# Tuning an antibody against a CENP-V/GFA domain

The target was a CENP-V/GFA domain-containing protein from Alphaproteobacteria, and the binder was an antibody Fv. All structures and binding changes here were computed, and none was measured.

Target sequence: MSAAHDGACHCGGVRFRAHGAPKFVSACHCESCRRTTGGAFSTWVGFSSSDIEWSGDSPYFHASSMGVKRGFCKSCGTPLTYQSEKWPGETHFLIGVFKDPSPFTPRSDYMIEERLHWVKPVAEK

Starting design: VH: EVQLVESGGGLVQPGGSLRLSCAASGFTFKHYRDHWVRQATGKGLEWVSGINNLGIADYPDSVKGRFTISRENAKNSLYLQMNSLRAGDTAVYYCARDDFEVYDIDDYETVWGQGTTVTVSS VL: DIQMTQSPSTLSASVGDRVTITCRASQSVGNNLAWYQQKPGKAPKLLIYKASTLQSGVPSRFSGSGSGTEFTLTISSLQPDDFATYYCKQGFSGWTFGQGTKVEIK

This is the structural model for those sequences.
Amino acid sequence: MSAAHDGACHCGGVRFRAHGAPKFVSACHCESCRRTTGGAFSTWVGFSSSDIEWSGDSPYFHASSMGVKRGFCKSCGTPLTYQSEKWPGETHFLIGVFKDPSPFTPRSDYMIEERLHWVKPVAEK
Amino acid sequence: EVQLVESGGGLVQPGGSLRLSCAASGFTFKHYRDHWVRQATGKGLEWVSGINNLGIADYPDSVKGRFTISRENAKNSLYLQMNSLRAGDTAVYYCARDDFEVYDIDDYETVWGQGTTVTVSS
Amino acid sequence: DIQMTQSPSTLSASVGDRVTITCRASQSVGNNLAWYQQKPGKAPKLLIYKASTLQSGVPSRFSGSGSGTEFTLTISSLQPDDFATYYCKQGFSGWTFGQGTKVEIK
């Protein structure tokens, strides 16, 4: 196989392998991402859903708004994924669930108008 | 040699309590989940409890509220506290362990003990 | 709880026969499906995990296939050591075992 990126929830129950290069890496400043992850901002790594190999336990999903579901581990609570009908066939992972997140440099800041005033944009400088 | 050994089975009256133990030895993995599975005479296998890498427990509805799984990692020991026992809880009880690496998706290898017998009878 | 339905319940076969056992899940379990062999008075022995991956030390005459809701264990040429009861198990949400398939000598 060419490039593969392994990841898991905190307890190791929900595991995955993402194949190839991500479609994007972006910070998100929206209020929903803050609320659902508990961070001041979040960083997402997008893949085609067909490039994802799941193993171990199944993630659970919360329908957080119309056409949106957010995946998490029911056992340890780790948030893992975001999927939206606006991006059909894509699974977006929180960067922190990857075994090695270092290659995933954010190139943009999404919803920057909702950014907390003390958080600097991630993708510049 | 990896090994799991159950103990603590015996005869108990309905409504009684019993605590099973499982001693683990020979394991070198950093991460694992532990389980209890039971089998009544002439019947199939039934999962009755699991405890994950972080110590978080899970149960099927049939035993939820009556059974409690716990683990002492320093002693390499797994426990099942069984309360409000019924005749239907009569079985051989096995402990089992899934060995894995947190970020490696290659497998869930499972090791089983030999079982301890619980009989719930008046 | 996810239901696992296994068939047949009992199977009579001769040494050398090809044996096929099927297992159906009430909802998708992805590839989180294992096959176990159990002989009387013994603990279950893992044969196949992740639907099709052979456990170390298990003879290559055992194979597994399927994903989602439908799974098959195949023994390509039955040997005397293979007369036992076989169980499928899902590990997707807790564990659930099939009711078992007893493979008997004809």

Residues are numbered sequentially along each chain, without an antibody numbering scheme.

In the starting design, heavy CDR-H3 lay across the target's strands. Heavy Y103 rested on target G7, A8 and K99, while heavy I105 covered R15, F16, R17, E53 and S55. Heavy D104 and Y108 hydrogen-bonded to target R15, and heavy D106 formed a salt bridge with R17.

Heavy CDR-H2 met the target loops around H10, C11, S75 and C76. Heavy R33 paired with target D57, and light N32 and F92 reached the same loop at G56 and S58. Each trial modified the best design so far, called the parent sequence.

## 1. Heavy N53→R, E101→D and T110→D

Heavy N53 grazed target C11, heavy E101 grazed R15, and heavy T110 had no steady contact. Applied together, the changes were predicted to be about neutral for binding, so the parent sequence stayed.

Heavy R53 hydrogen-bonded to the backbone of target H10 and C11, heavy D101 made a backbone hydrogen bond to R15, and heavy D110 stayed clear. Light K50 gained a salt bridge with target E53, but heavy I56 lost C76 and heavy F100 lost G12. Gains and losses may have cancelled.

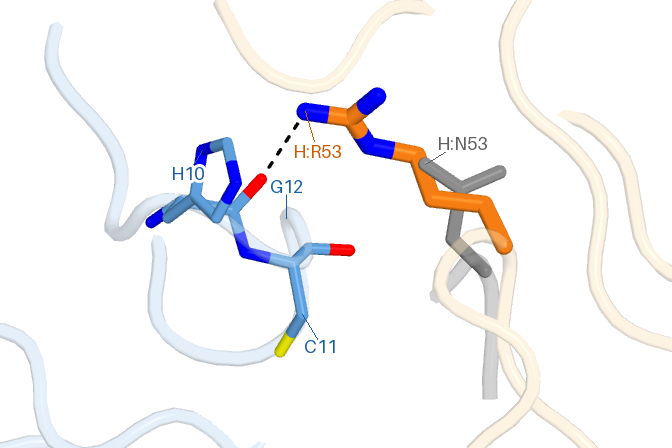
Heavy N53→R beside target H10, C11 and G12, with the old side chain gray, the new one orange and the target blue. Here and below, any dashes link polar atoms that lie close in one sampled model; some don't hold up in repeat predictions, and the text doesn't count them.

## 2. Heavy D34→M, N53→R and D58→H

Neither heavy D34 nor heavy D58 touched the target steadily, and heavy N53 only brushed C11. Modelled binding worsened sharply.

The complex could no longer be placed with confidence. Heavy R53 had been accommodated in trial 1, so suspicion fell on the two aspartate replacements, though neither was tested alone.

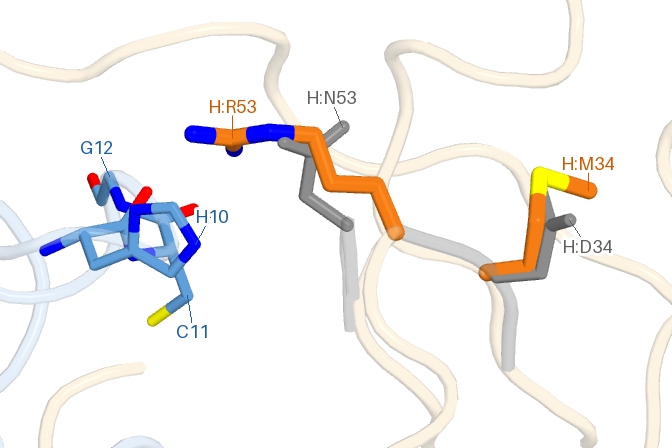
Heavy N53→R and D34→M, overlaid on the parent's pose, with target H10, C11 and G12.

## 3. Heavy D107→S

Heavy D107, in CDR-H3, made only glancing contact with target R15. The predicted affinity with serine trailed far behind that of the parent sequence.

No reliable binding arrangement emerged. The aspartate may have helped shape the loop, but its faint contact did not explain so large a loss.

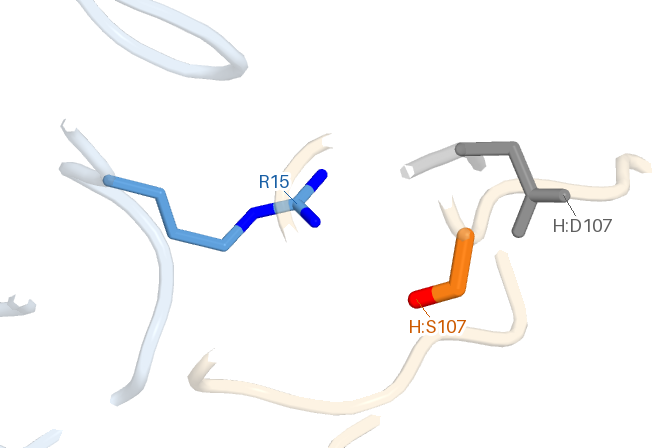
Heavy D107→S with target R15.

## 4. Heavy E101→D

This change, now on its own, shortened a CDR-H3 side chain that skimmed target R15. It severely impaired computed binding.

The antibody's position became uncertain, although the charge was unchanged. Since trial 1 had tolerated the same aspartate, its effect apparently depended on the surrounding sequence.

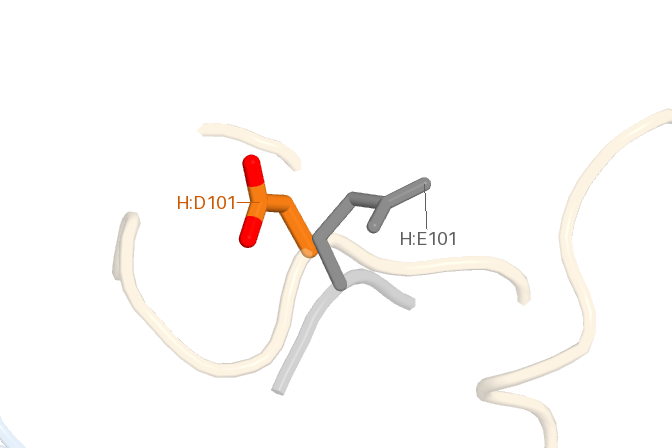
Close-up of heavy E101→D, with no target residue near enough to draw.

## 5. Heavy K30→S

Heavy K30 sat in CDR-H1 without a lasting target contact. Incorporating serine was expected to reduce affinity greatly.

The model found no convincing pose, and the contacts offered no explanation.

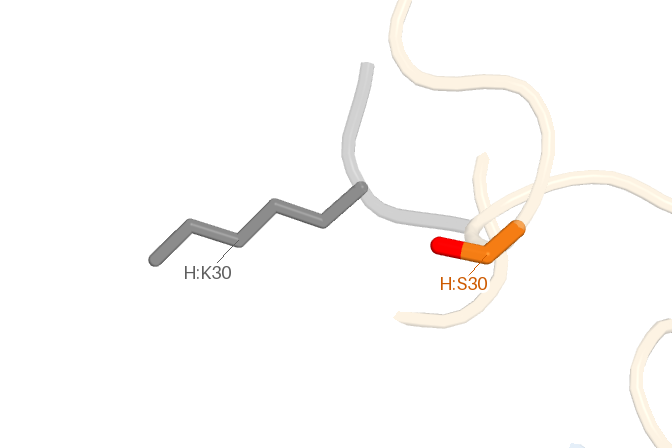
Heavy K30→S overlaid on the parent's pose, with no target residue in range.

## 6. Heavy D107→S and light G30→S

Heavy D107 brushed target R15, while light G30, in CDR-L1, had no steady partner. The pair was predicted to be highly detrimental to binding.

Placement was again unreliable. The heavy change had done as much alone, so all that could be said of light S30 was that it provided no rescue.

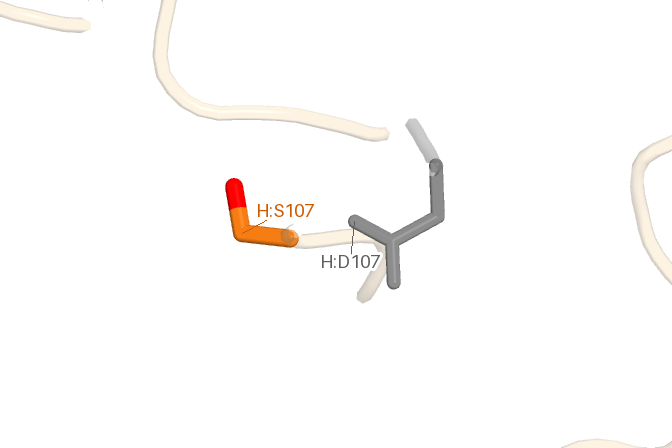
Heavy D107→S overlaid on the parent's pose, with no target residue close by.

## 7. Light F92→P

Light F92, in CDR-L3, leaned against target S58. With proline there, modelled binding fell steeply.

The complex had no well-defined pose. Proline removes the aromatic surface and restricts the backbone, and either effect could have unsettled this loop.

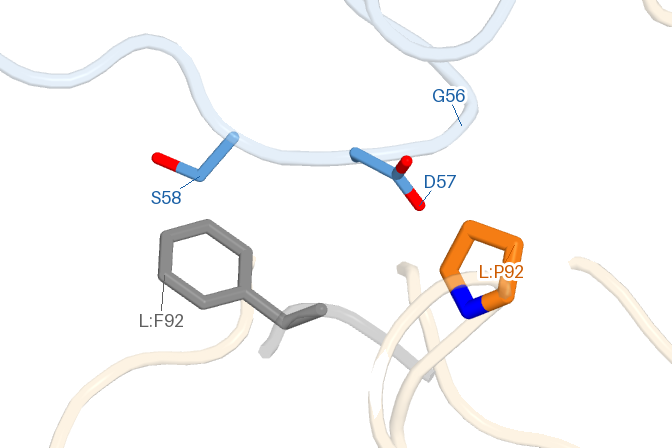
Light F92→P overlaid on the parent's pose, with target G56, D57 and S58.

## 8. Heavy L54→V, heavy D106→G and light N32→R

Heavy L54 lay against target H10 and C11, heavy D106 paired with R17, and light N32 hydrogen-bonded to the G56 backbone. The variant's predicted affinity was far below that of the parent sequence.

No trustworthy pose remained. Shrinking a hydrophobic group, deleting a charge and enlarging a hydrogen-bonding residue plausibly disturbed three footholds at once, but their shares could not be separated.

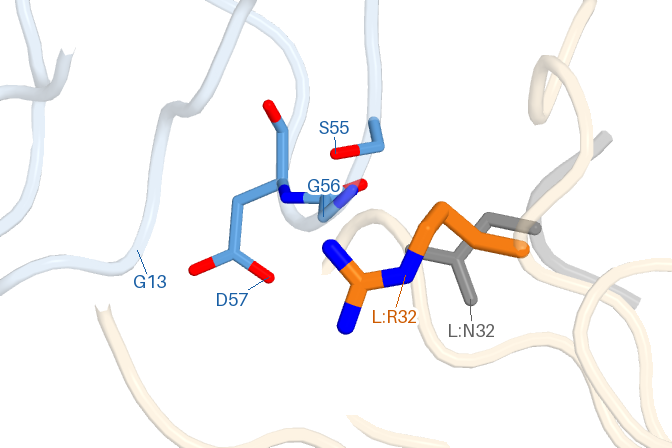
Light N32→R overlaid on the parent's pose, with target G13, S55, G56 and D57.

## 9. Heavy R33→F, heavy N53→R and light G94→S

Heavy R33 held the salt bridge to target D57, heavy N53 grazed C11, and light G94 had no steady contact. This combination improved computed binding and became the parent sequence.

Heavy F33 gave up the salt bridge and settled against target C11 and G13. Heavy R53 again bonded to the H10 and C11 backbone, while light S94 stayed off the target. Elsewhere, light N31 gained a hydrogen bond to the target W54 backbone and light K50 paired with E53, though heavy F100 left G12 and light F92 left S58.

A glycine-rich loop exposes its backbone, which probably suited both a flat ring and arginine's hydrogen-bond donors. Still, no single change could be credited.

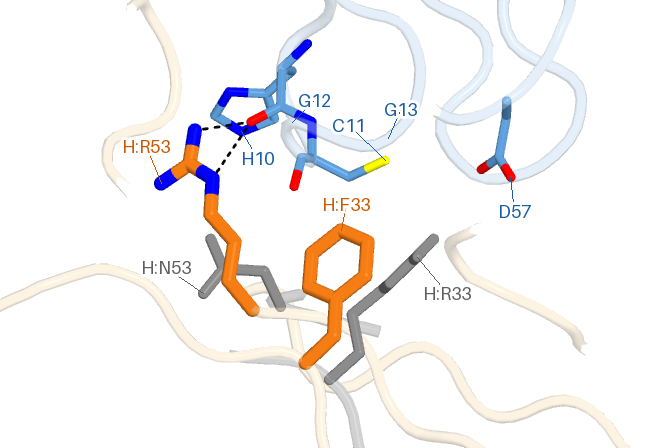
Heavy R33→F and N53→R with target H10, C11, G12, G13 and D57.

## 10. Light G91→N and S93→T

In the new parent sequence, light G91 skirted target D57, and light S93 hydrogen-bonded to it through both backbone and side chain. Incorporating the pair was expected to cut affinity sharply.

The model could not settle on a pose. Both replacements added bulk, perhaps crowding the close approach of CDR-L3 to D57.

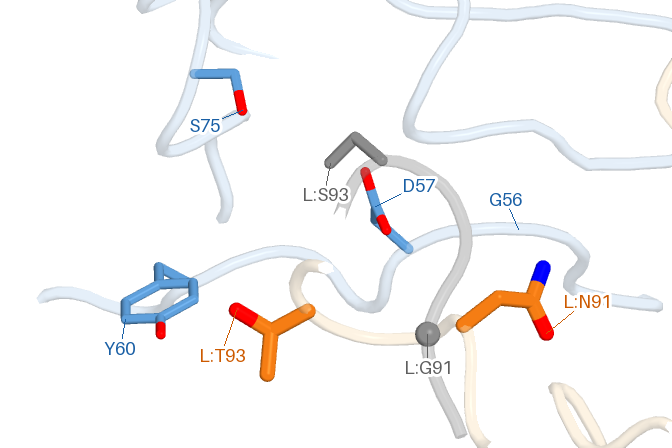
Light S93→T and G91→N overlaid on the parent's pose, with target G56, D57, Y60 and S75.

## 11. Heavy E101→D

Heavy E101 still only skimmed target R15. Applied to this parent sequence, aspartate was predicted to be beneficial, and it was carried forward.

Heavy D101 made a backbone hydrogen bond to R15, suggesting that the shorter side chain let the loop seat better. The same change had been very costly in trial 4, so the benefit seemed to rely on the changes from trial 9.

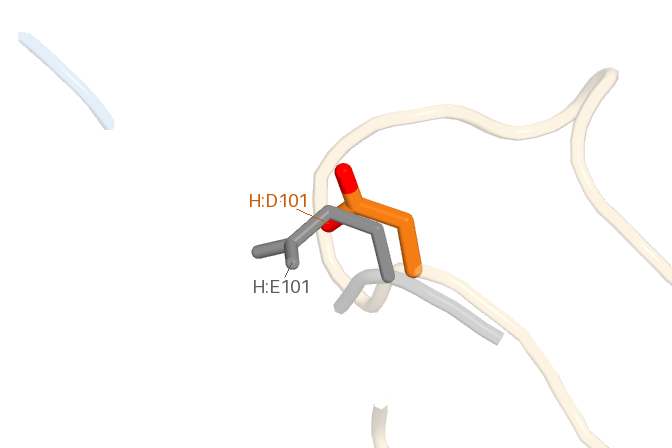
Close-up of heavy E101→D, with no target residue close enough to show.

## 12. Heavy R53→H, heavy L54→F and light S93→G

Heavy R53 bonded to the backbone of target H10 and C11, heavy L54 rested on both residues, and light S93 bonded to D57. Modelled binding became much worse.

Heavy F54 kept the leucine's partners, but heavy H53 merely brushed C11 and light G93 hardly reached D57. Heavy I56 also lost target C76, and heavy F100 lost R15. The missing hydrogen bonds were the likeliest cause, since histidine lacks arginine's reach and glycine lacks serine's hydroxyl.

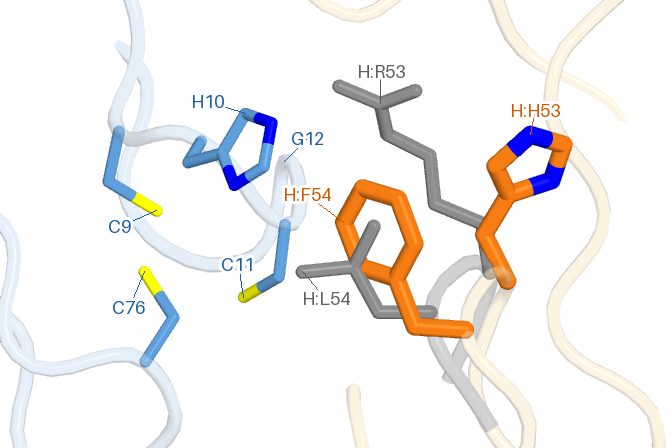
Heavy L54→F and R53→H with target C9, H10, C11, G12 and C76.

## 13. Heavy N52→D, R53→M and I105→L

Heavy N52 lightly touched target C11 and S75, heavy R53 held the H10 and C11 backbone, and heavy I105 covered its five strand residues. Predicted affinity lagged far behind the parent sequence.

No dependable pose was found. Methionine cannot supply arginine's hydrogen bonds, and leucine might fit the strands differently, but any of the changes could have contributed.

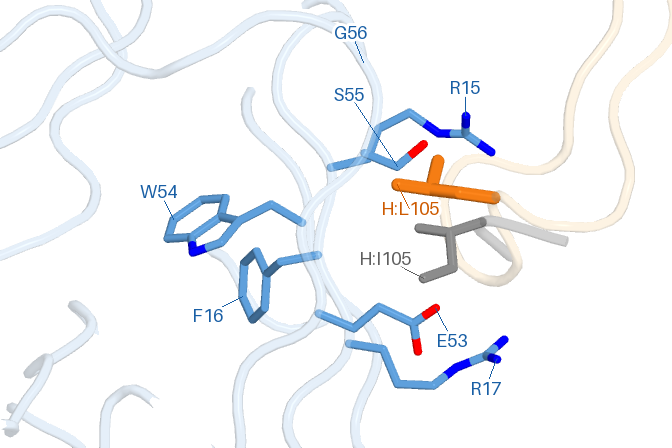
Heavy I105→L overlaid on the parent's pose, with target R15, F16, R17, E53, W54, S55 and G56.

## 14. Heavy D107→S

Heavy D107 remained at the fringe of target R15. Serine hardly moved computed binding, and it was not adopted.

Heavy S107 made a backbone hydrogen bond to R15 without evident benefit. Given trials 3 and 6, the remodelled interface may have grown less dependent on this aspartate.

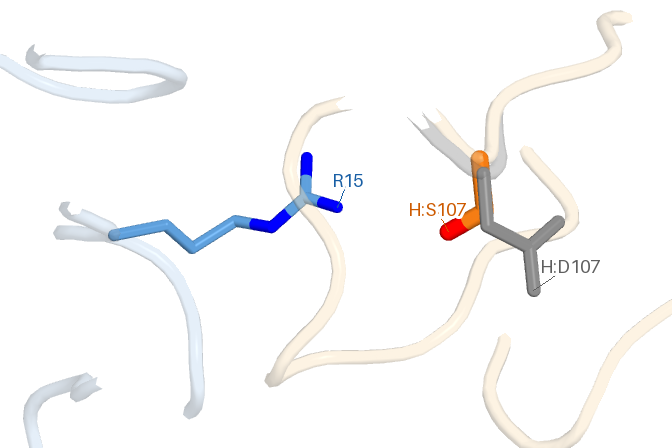
Heavy D107→S beside target R15.

## 15. Heavy D104→S

By now, heavy D104 made both a backbone hydrogen bond to target R15 and a salt bridge with R17. Incorporating serine was expected to lower affinity greatly.

The backbone bond survived, but the salt bridge vanished. Because this was a lone change, it strongly suggested that the negative charge facing R17 mattered.

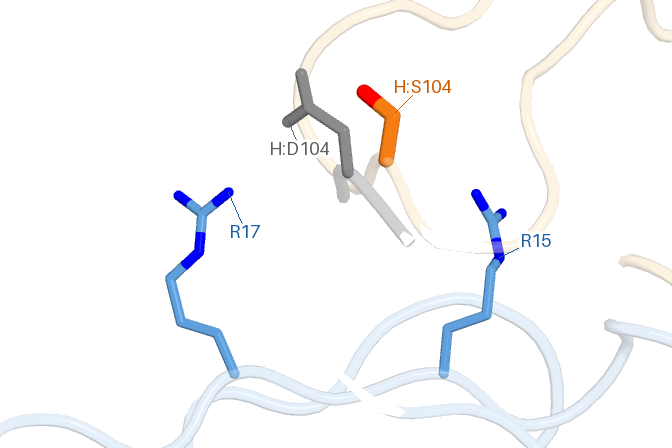
Heavy D104→S with target R15 and R17.

## 16. Heavy Y32→N and Y103→W

Heavy Y32 had no steady contact, while heavy Y103 lay on target D6, G7, A8 and K99. The pair was predicted to benefit binding and was kept.

Heavy W103 retained G7, A8 and K99 but not D6, and heavy N32 stayed off the target. The broader ring may have better covered the flat patch left by glycine and alanine, although an indirect effect of heavy N32 could not be excluded.

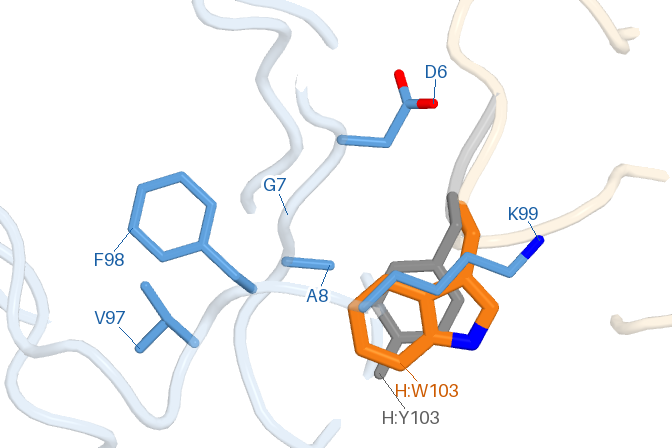
Heavy Y103→W with target D6, G7, A8, V97, F98 and K99.

## What this target wants

The best design came from trial 16. It carried heavy Y32→N, R33→F, N53→R, E101→D and Y103→W, plus light G94→S. Its interface was confidently modelled, and its predicted binding was far better than at the start.

Final design: VH: EVQLVESGGGLVQPGGSLRLSCAASGFTFKHNFDHWVRQATGKGLEWVSGINRLGIADYPDSVKGRFTISRENAKNSLYLQMNSLRAGDTAVYYCARDDFDVWDIDDYETVWGQGTTVTVSS VL: DIQMTQSPSTLSASVGDRVTITCRASQSVGNNLAWYQQKPGKAPKLLIYKASTLQSGVPSRFSGSGSGTEFTLTISSLQPDDFATYYCKQGFSSWTFGQGTKVEIK

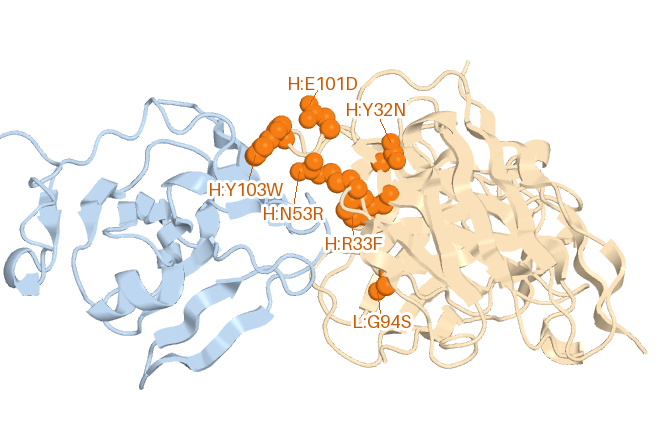
The final complex, with the target pale blue, the binder pale orange and side chains that differ from the start as orange spheres.

The predictions favored a CDR-H3 that combined acidic and hydrophobic side chains. Heavy D104 and D106 paired with target R17, with the clearest evidence for D104, and heavy D101, V102 and D104 made backbone bonds to R15. Heavy I105 covered the strands, and a large aromatic at heavy 103 lay over target G7, A8 and K99.

At the target's H10 to G13 loop, the favored set was aromatic heavy F33, hydrophobic heavy L54 and the long hydrogen-bond donor heavy R53. On the light chain, N31 and N32 bonded to the backbone of target W54 and G56, K50 paired with E53, F92 supplied aromatic packing, and small, polar S93 held D57.

The predictions argued against removing the charge at heavy 104 or putting proline at light 92. They also disfavored combinations that replaced heavy R53 or light S93. Even residues with little contact could not be assumed free to change, and those at heavy 101 and 107 had to be judged afresh in each parent sequence.